Design review of a minibinder against an anaerobic ribonucleoside-triphosphate reductase activating protein

This site asks a binder to cover aromatic and aliphatic side chains, mostly on loops, while accommodating the backbone groups and charged residues among them. The target is the anaerobic ribonucleoside-triphosphate reductase activating protein from unclassified Candidatus Dependentiae, or possibly one domain of it.

Target sequence: MYGYIVSTITSFIDVPGKISMSIFFSGCSIRCKDCHNKKLWDIKSGQLTSSDEIIEKIKLNPLVDYVAFMGGEPTDQMDFLIHLCSRIKSELNLPIAVYTGREFEVLPTSLTSVIDLIICGPYKKEFHVGGWPASSNQRIFTKKDEQWNC

Starting binder, 65 residues: NRLKELAEEKFEIMYELVEEFKKDGKLKEDAEFMEKALRKIYKLYEKGDYELAWKYLSELYDSFT

Structure prediction before any mutation:
Amino acid sequence: MYGYIVSTITSFIDVPGKISMSIFFSGCSIRCKDCHNKKLWDIKSGQLTSSDEIIEKIKLNPLVDYVAFMGGEPTDQMDFLIHLCSRIKSELNLPIAVYTGREFEVLPTSLTSVIDLIICGPYKKEFHVGGWPASSNQRIFTKKDEQWNC
Amino acid sequence: NRLKELAEEKFEIMYELVEEFKKDGKLKEDAEFMEKALRKIYKLYEKGDYELAWKYLSELYDSFT
Repeated sequence: MYGYIVSTITSFIDVPGKISMSIFFSGCSIRCKDCHNKKLWDIKSGQLTSSDEIIEKIKLNPLVDYVAFMGGEPTDQMDFLIHLCSRIKSELNLPIAVYTGREFEVLPTSLTSVIDLIICGPYKKEFHVGGWPASSNQRIFTKKDEQWNC
Repeated sequence: NRLKELAEEKFEIMYELVEEFKKDGKLKEDAEFMEKALRKIYKLYEKGDYELAWKYLSELYDSFT
């Protein structure tokens, strides 16, 4: 399956206490006023990338113990996102974080059933904090025993 | 080789930073994470992947400074 991806990086900060493969989607229909990554709003800022290429990049990285999806808006490519998450779970058995400008309550179970950490809500400059997540209006959801907690 | 020496110097810098973080109890978890990351990066150094080790050491440093 194919989707639009800008880049992949190894990150020491996107999932606190973990080394993540951070994968940046291009395209965003939310387009938050204070967005830090406005260059990623256009889907053409990324390249059409196969799921096989992404899985191989994760396999080849000796450091990572987490996968994080971010960038523009990962949920704007929902079928590709769910496909990637499912493959990562079944083939690599790695935990998965998703950053989204959408609220947790609108996310489909088809996504939330295959991921482990969700950072929800748009970045808002008036609620900026020097930490994680970047603004206090954003919520962090973690999964334990198949139940989401905030 | 020069990349090997650069990586060795950065490891020394990183372990000094870890010790400074340990002195501040609020940074204890960060110090523990940095040590775990350094051990993983050191495995690359042991295999002779000096450029890649140096790259990750630099990124780890930038992430906490």

At the start, the binder's second helix sets Phe33 against target Phe12, Gly17, Lys18 and Ile19, and Ala37 against Phe12. Binder Lys40, Ile41 and Leu44 gather around target Leu63, with Lys40 also hydrogen-bonding to its backbone and forming a salt bridge with target Asp65. From the third helix, Tyr56 meets target Thr10 and Leu63, while Glu59 and Leu60 rest on target Phe12.

All structures and outcomes here come from computation, not from laboratory measurement. Each round is built on and compared with the working design, the best one so far.

Round 1. Tyr56→Trp/Leu60→Ser is predicted to weaken binding greatly. The swaps enlarge the ring lying on target Thr10 and Leu63 and put a small polar group where leucine covers target Phe12. The variant cannot be placed reliably, so its contacts are unknown and neither swap can be singled out.

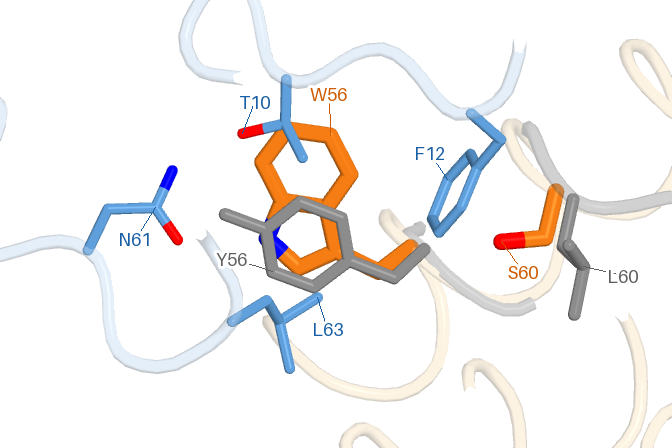
Tyr56→Trp/Leu60→Ser laid onto the earlier pose near target Thr10, Phe12, Asn61 and Leu63, with old side chains gray, new ones orange and target residues blue. Dashes in these pictures mark polar contacts in a single prediction; some don't hold up in repeat predictions, and the text doesn't count them.

Round 2. Ala37→Val leaves predicted binding about the same. Valine keeps the contact with target Phe12 and reaches Ile19, but binder Ile41 loses touch with target Leu63. Gain and loss may cancel, and the swap is not kept.

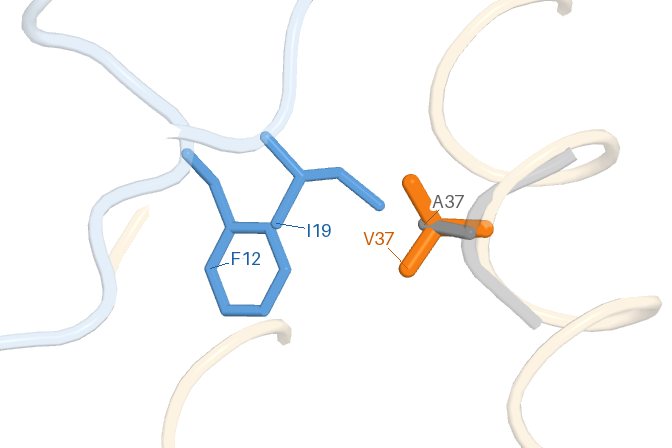
Ala37→Val beside target Phe12 and Ile19.

Round 3. Tyr56→Glu/Ser63→Asn is strongly disfavored by the calculation. Both new residues form hydrogen bonds, Glu56 to target Thr10 and Asn63 to the backbone of target Phe12, but binder Lys40 loses its bond to the target Leu63 backbone. The new bonds may not repay that loss and the cost of stripping water from polar groups beside a hydrophobic surface.

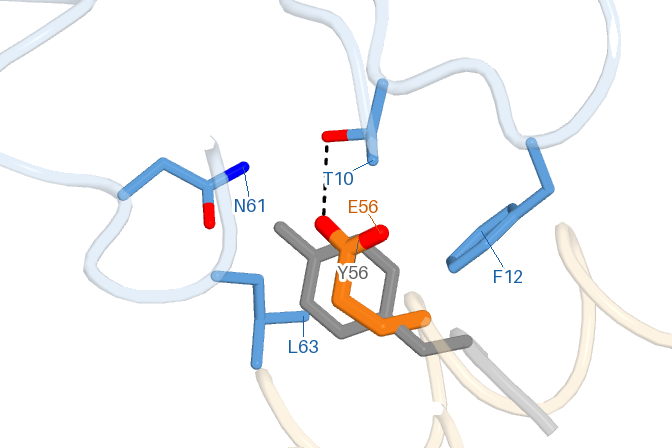
Tyr56→Glu with target Thr10, Phe12, Asn61 and Leu63.

Round 4. Ile41→Pro/Leu44→Tyr is predicted to destabilize the complex severely. Both original side chains lie against target Leu63, and Leu44 also meets target Pro62. No dependable binding geometry emerges. Proline may disrupt the second helix, though the bulky tyrosine could also contribute.

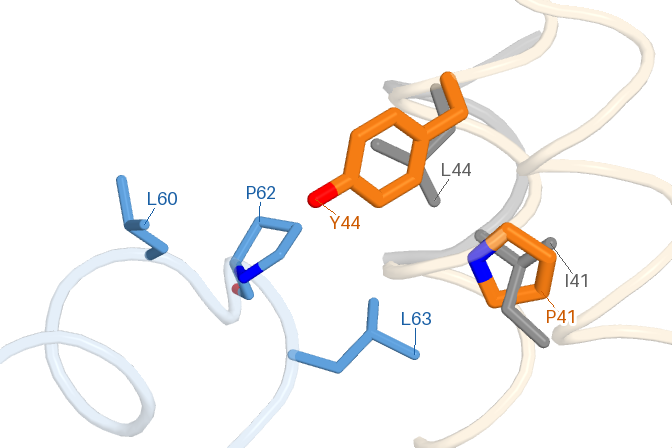
Ile41→Pro/Leu44→Tyr laid onto the earlier pose near target Leu60, Pro62 and Leu63.

Round 5. With Ile41→Tyr/Leu60→Val, the modelled interaction gets much weaker. The pair adds bulk where Ile41 meets target Leu63 and removes it where Leu60 meets target Phe12. The binder's placement becomes uncertain, perhaps because both hydrophobic patches are disturbed at once.

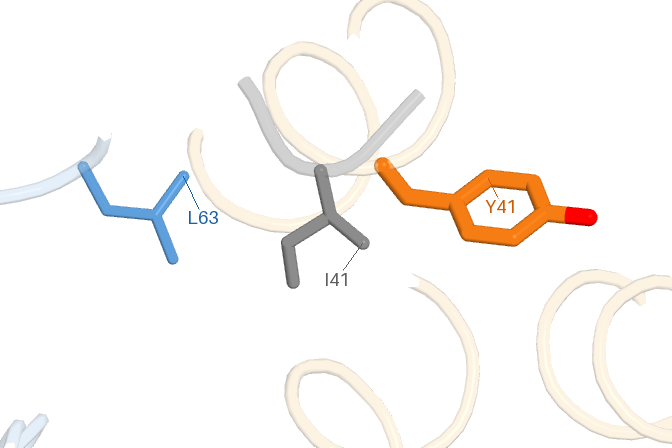
Ile41→Tyr superimposed on the earlier pose beside target Leu63.

Round 6. Phe33→Ile/Glu59→Ala is predicted to impair binding. Where phenylalanine spans target Phe12, Gly17, Lys18 and Ile19, isoleucine only grazes Phe12 and Gly17, and binder position 59 trades Phe12 for target Thr10. Binder Leu52 and Tyr56 gain contact with target Pro62, and the hydrogen bond to the target Leu63 backbone passes from Lys40 to Tyr56. Lost aromatic coverage is a plausible cause, but the swaps are not tested separately.

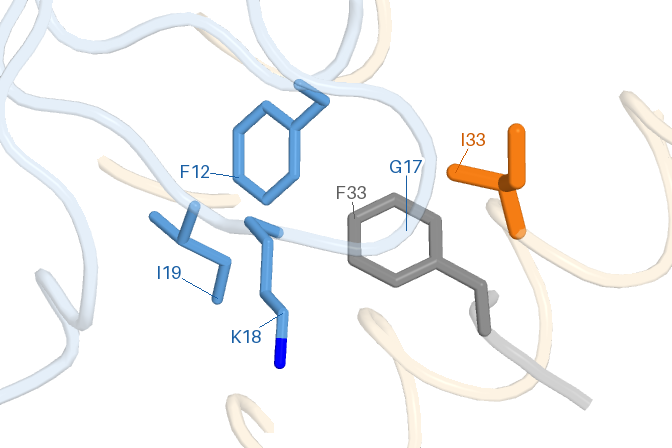
Phe33→Ile with target Phe12, Gly17, Lys18 and Ile19.

Round 7. The calculation strongly disfavors Phe64→Asn. The phenylalanine only brushes target Phe12, and asparagine has no persistent target contact. Binder Lys36 and Tyr56 gain hydrogen bonds to the target's Gly17 backbone and Thr10, respectively, while Ile41 leaves target Leu63. These contacts hardly explain so large a drop; Phe64 may support the binder's own fold.

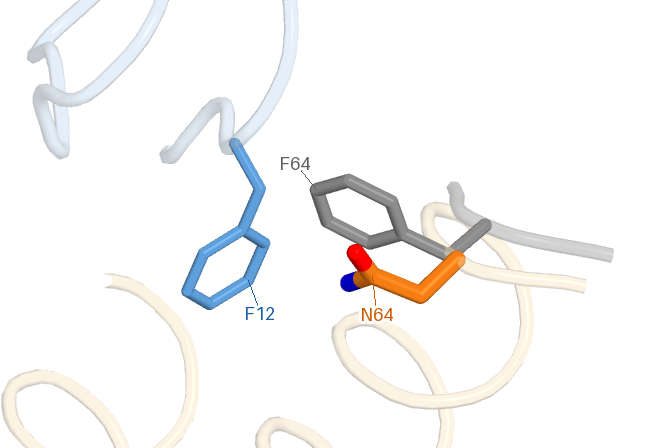
Phe64→Asn near target Phe12.

Round 8. Leu60→Val alone is predicted to weaken binding. Valine still touches target Phe12, but being shorter and branched close to the backbone, it may fit the ring or the helix less well. The drop is smaller than in round 5, suggesting that Tyr41 adds a penalty there.

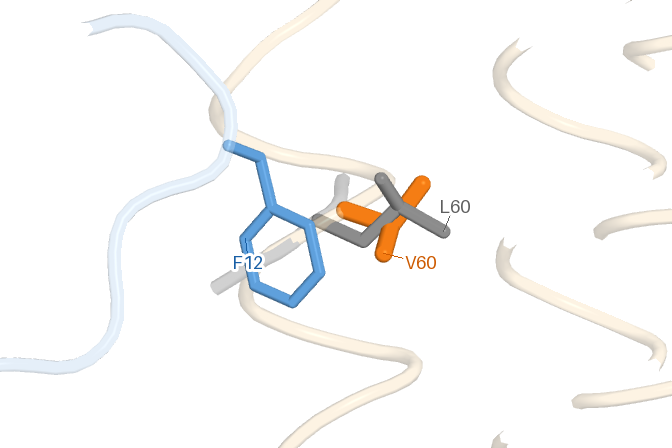
Leu60→Val beside target Phe12.

Round 9. Ile41→Val/Glu59→Phe makes the modelled interaction far weaker. The shortened residue 41 scarcely reaches target Leu63, while Phe59 lies against target Phe12 as glutamate does. Thinner packing at Leu63, an awkward fit of the new ring, or both could be responsible.

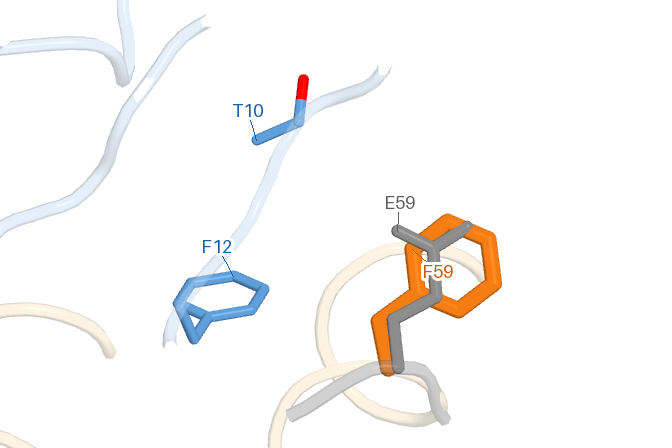
Glu59→Phe with target Thr10 and Phe12.

Round 10. Lys36→Tyr/Ala37→Val is predicted to strengthen binding. Lys36 has no lasting target contact, whereas tyrosine lies against target Ile19 and Asp65 and hydrogen-bonds to the latter. A ring tipped with a hydroxyl suits this boundary between hydrophobic and acidic surface. Val37 again touches target Phe12 and Ile19, and Ile41 again loses target Leu63. Since valine alone is neutral in round 2, the gain probably depends on tyrosine, possibly with valine's help. Both swaps enter the working design.

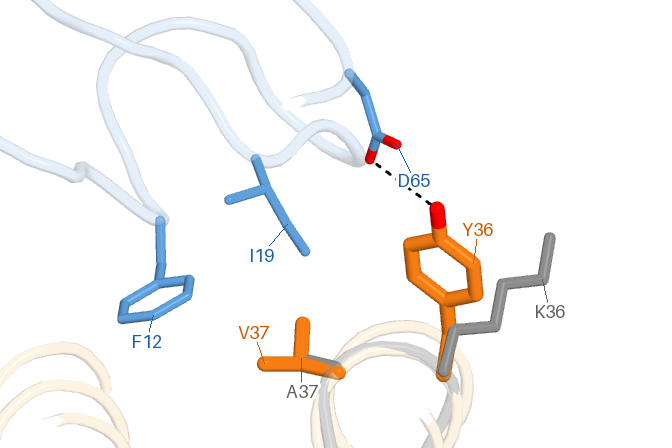
Lys36→Tyr/Ala37→Val with target Phe12, Ile19 and Asp65.

Round 11. Ser63→Thr is disfavored by the calculation. In the working design, binder Ser63 now rests against target Phe12, and threonine does likewise. The contacts leave the result unexplained, although threonine is generally a poor helix former.

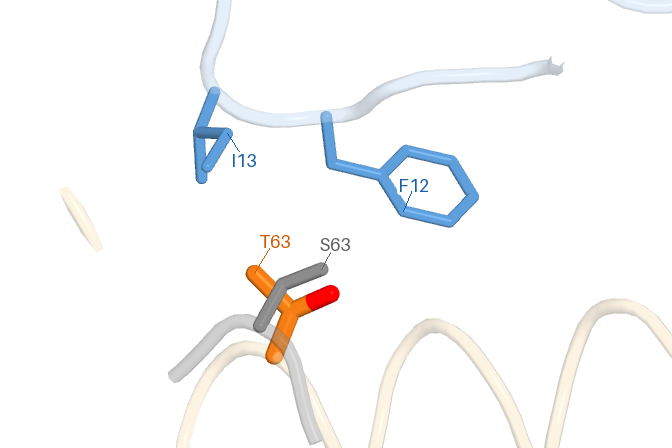
Ser63→Thr near target Phe12 and Ile13.

Round 12. Leu60→Phe is predicted to destabilize the complex. Contact with target Phe12 persists, binder Ile41 regains target Leu63, and Tyr56 reaches target Pro62 and hydrogen-bonds to Asn61. The added contacts may reflect a shift forced by the larger ring. Together with round 8, this suggests that leucine's particular shape suits the space.

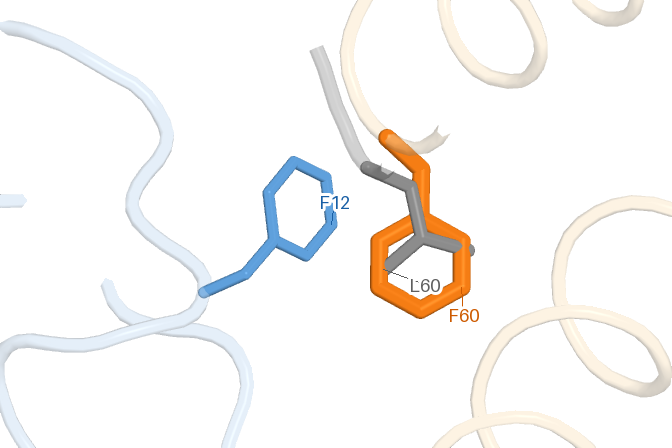
Leu60→Phe beside target Phe12.

Round 13. With Phe33→Leu, predicted binding weakens sharply. The original ring covers target Phe12 and the loop from Gly17 to Ile19, and without it the binder finds no convincing position. Leucine is also hydrophobic, so the broad, flat shape of phenylalanine probably matters.

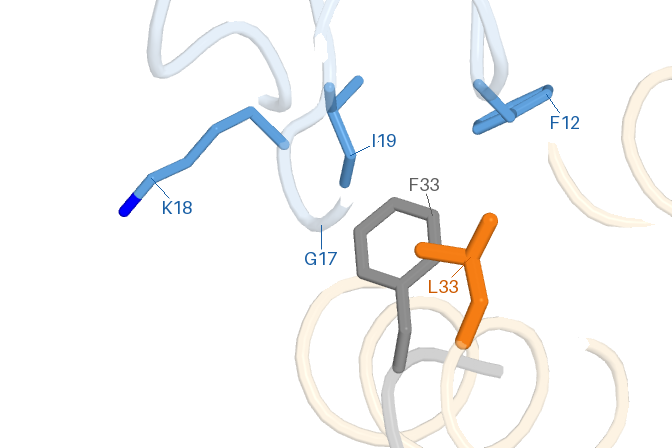
Phe33→Leu with target Phe12, Gly17, Lys18 and Ile19.

Round 14. Glu59→His is predicted to improve binding. In the working design, glutamate only skims target Thr10 and Phe12. Histidine hydrogen-bonds to the Thr10 backbone and settles against Phe12. Its compact polar ring apparently serves both neighbors, whereas the phenylalanine of round 9 has no side-chain group for such a bond. His59 joins the working design.

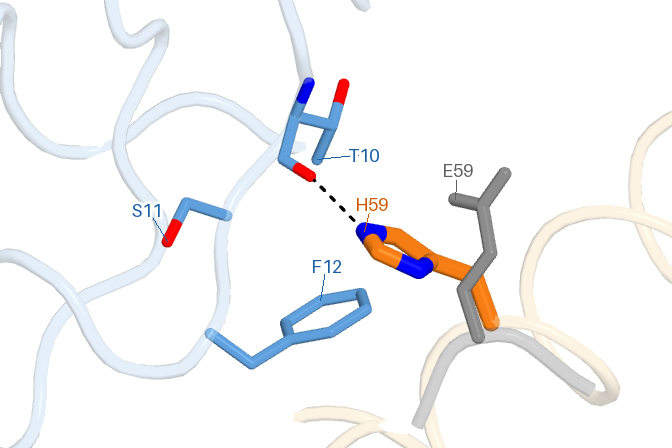
Glu59→His with target Thr10, Ser11 and Phe12.

Round 15. Phe33→Val/Leu52→Lys is heavily disfavored by the calculation. The pair removes the ring covering target Phe12 and Gly17 to Ile19, and adds charge where Leu52 lightly touches target Pro62. No trustworthy pose results. Round 13 makes the lost ring the likelier cause, but lysine's share is unknown.

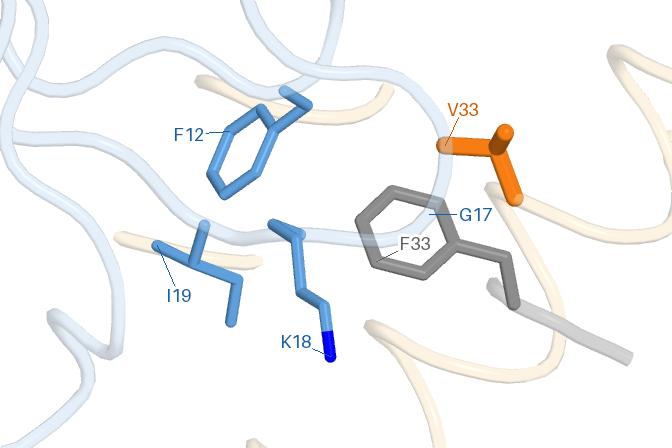
Phe33→Val with target Phe12, Gly17, Lys18 and Ile19.

Round 16. Tyr56→Phe leaves the modelled interaction essentially unchanged. The ring stays on target Thr10 and Leu63 and also reaches Pro62, so the hydroxyl appears dispensable. The working design retains tyrosine.

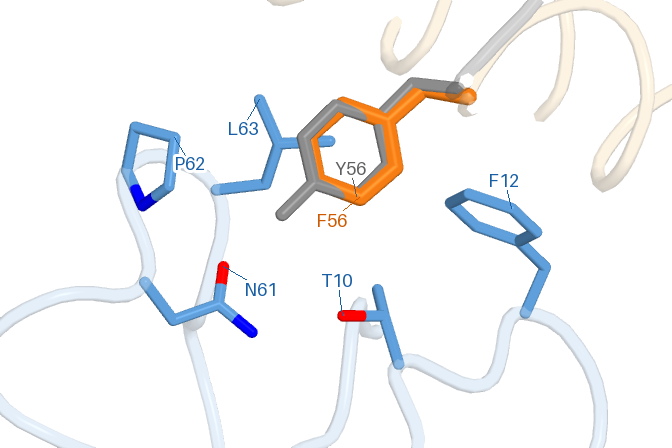
Tyr56→Phe with target Thr10, Phe12, Asn61, Pro62 and Leu63.

Round 17. Leu27→Lys/Tyr56→Phe makes no clear difference to predicted binding. Phe56 repeats its contacts from round 16, and binder position 27, in a loop, makes no regular contact with the target as either residue. Neither swap is kept.

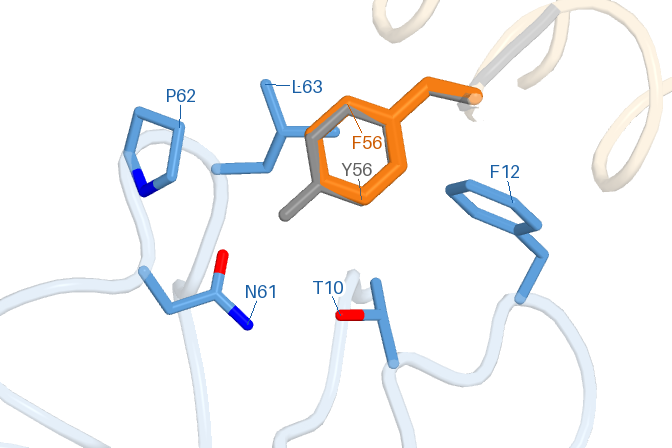
Tyr56→Phe near target Thr10, Phe12, Asn61, Pro62 and Leu63.

The best design overall is that of round 14, carrying Lys36→Tyr/Ala37→Val/Glu59→His. It is predicted to bind far better than the starting binder, and its interface is modelled with confidence.

Final sequence: NRLKELAEEKFEIMYELVEEFKKDGKLKEDAEFMEYVLRKIYKLYEKGDYELAWKYLSHLYDSFT

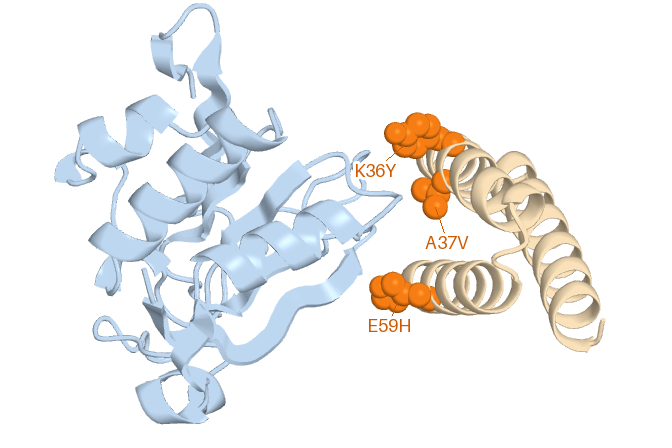
The whole final complex, with the target pale blue, the binder pale orange and the side chains from Lys36→Tyr/Ala37→Val/Glu59→His as orange spheres.

The predictions favor a binder that surrounds target Phe12 and Ile19 with closely fitted side chains: phenylalanine at binder position 33, leucine at 60, a small hydrophobic residue at 37, and serine rather than threonine at 63. At the margins they favor rings that both pack and hydrogen-bond, with Tyr36 facing target Asp65 and His59 facing the target Thr10 backbone. Along the target loop from Pro62 to Asp65, the favored design keeps Lys40 for its salt bridge and backbone bond, Leu44 against Pro62, and a ring at 56, where tyrosine and phenylalanine serve about equally.

The calculations argue against aliphatic replacements for binder Phe33, resizing Leu60, and exchanging Phe64 for a small polar residue, however peripheral it looks. Changes at binder position 41 and glutamate or tryptophan at 56 also call for caution, though that evidence comes only from paired swaps. Extra contacts alone do not ensure better predicted binding; they seem to help when the existing hydrophobic fit around target Phe12 is preserved.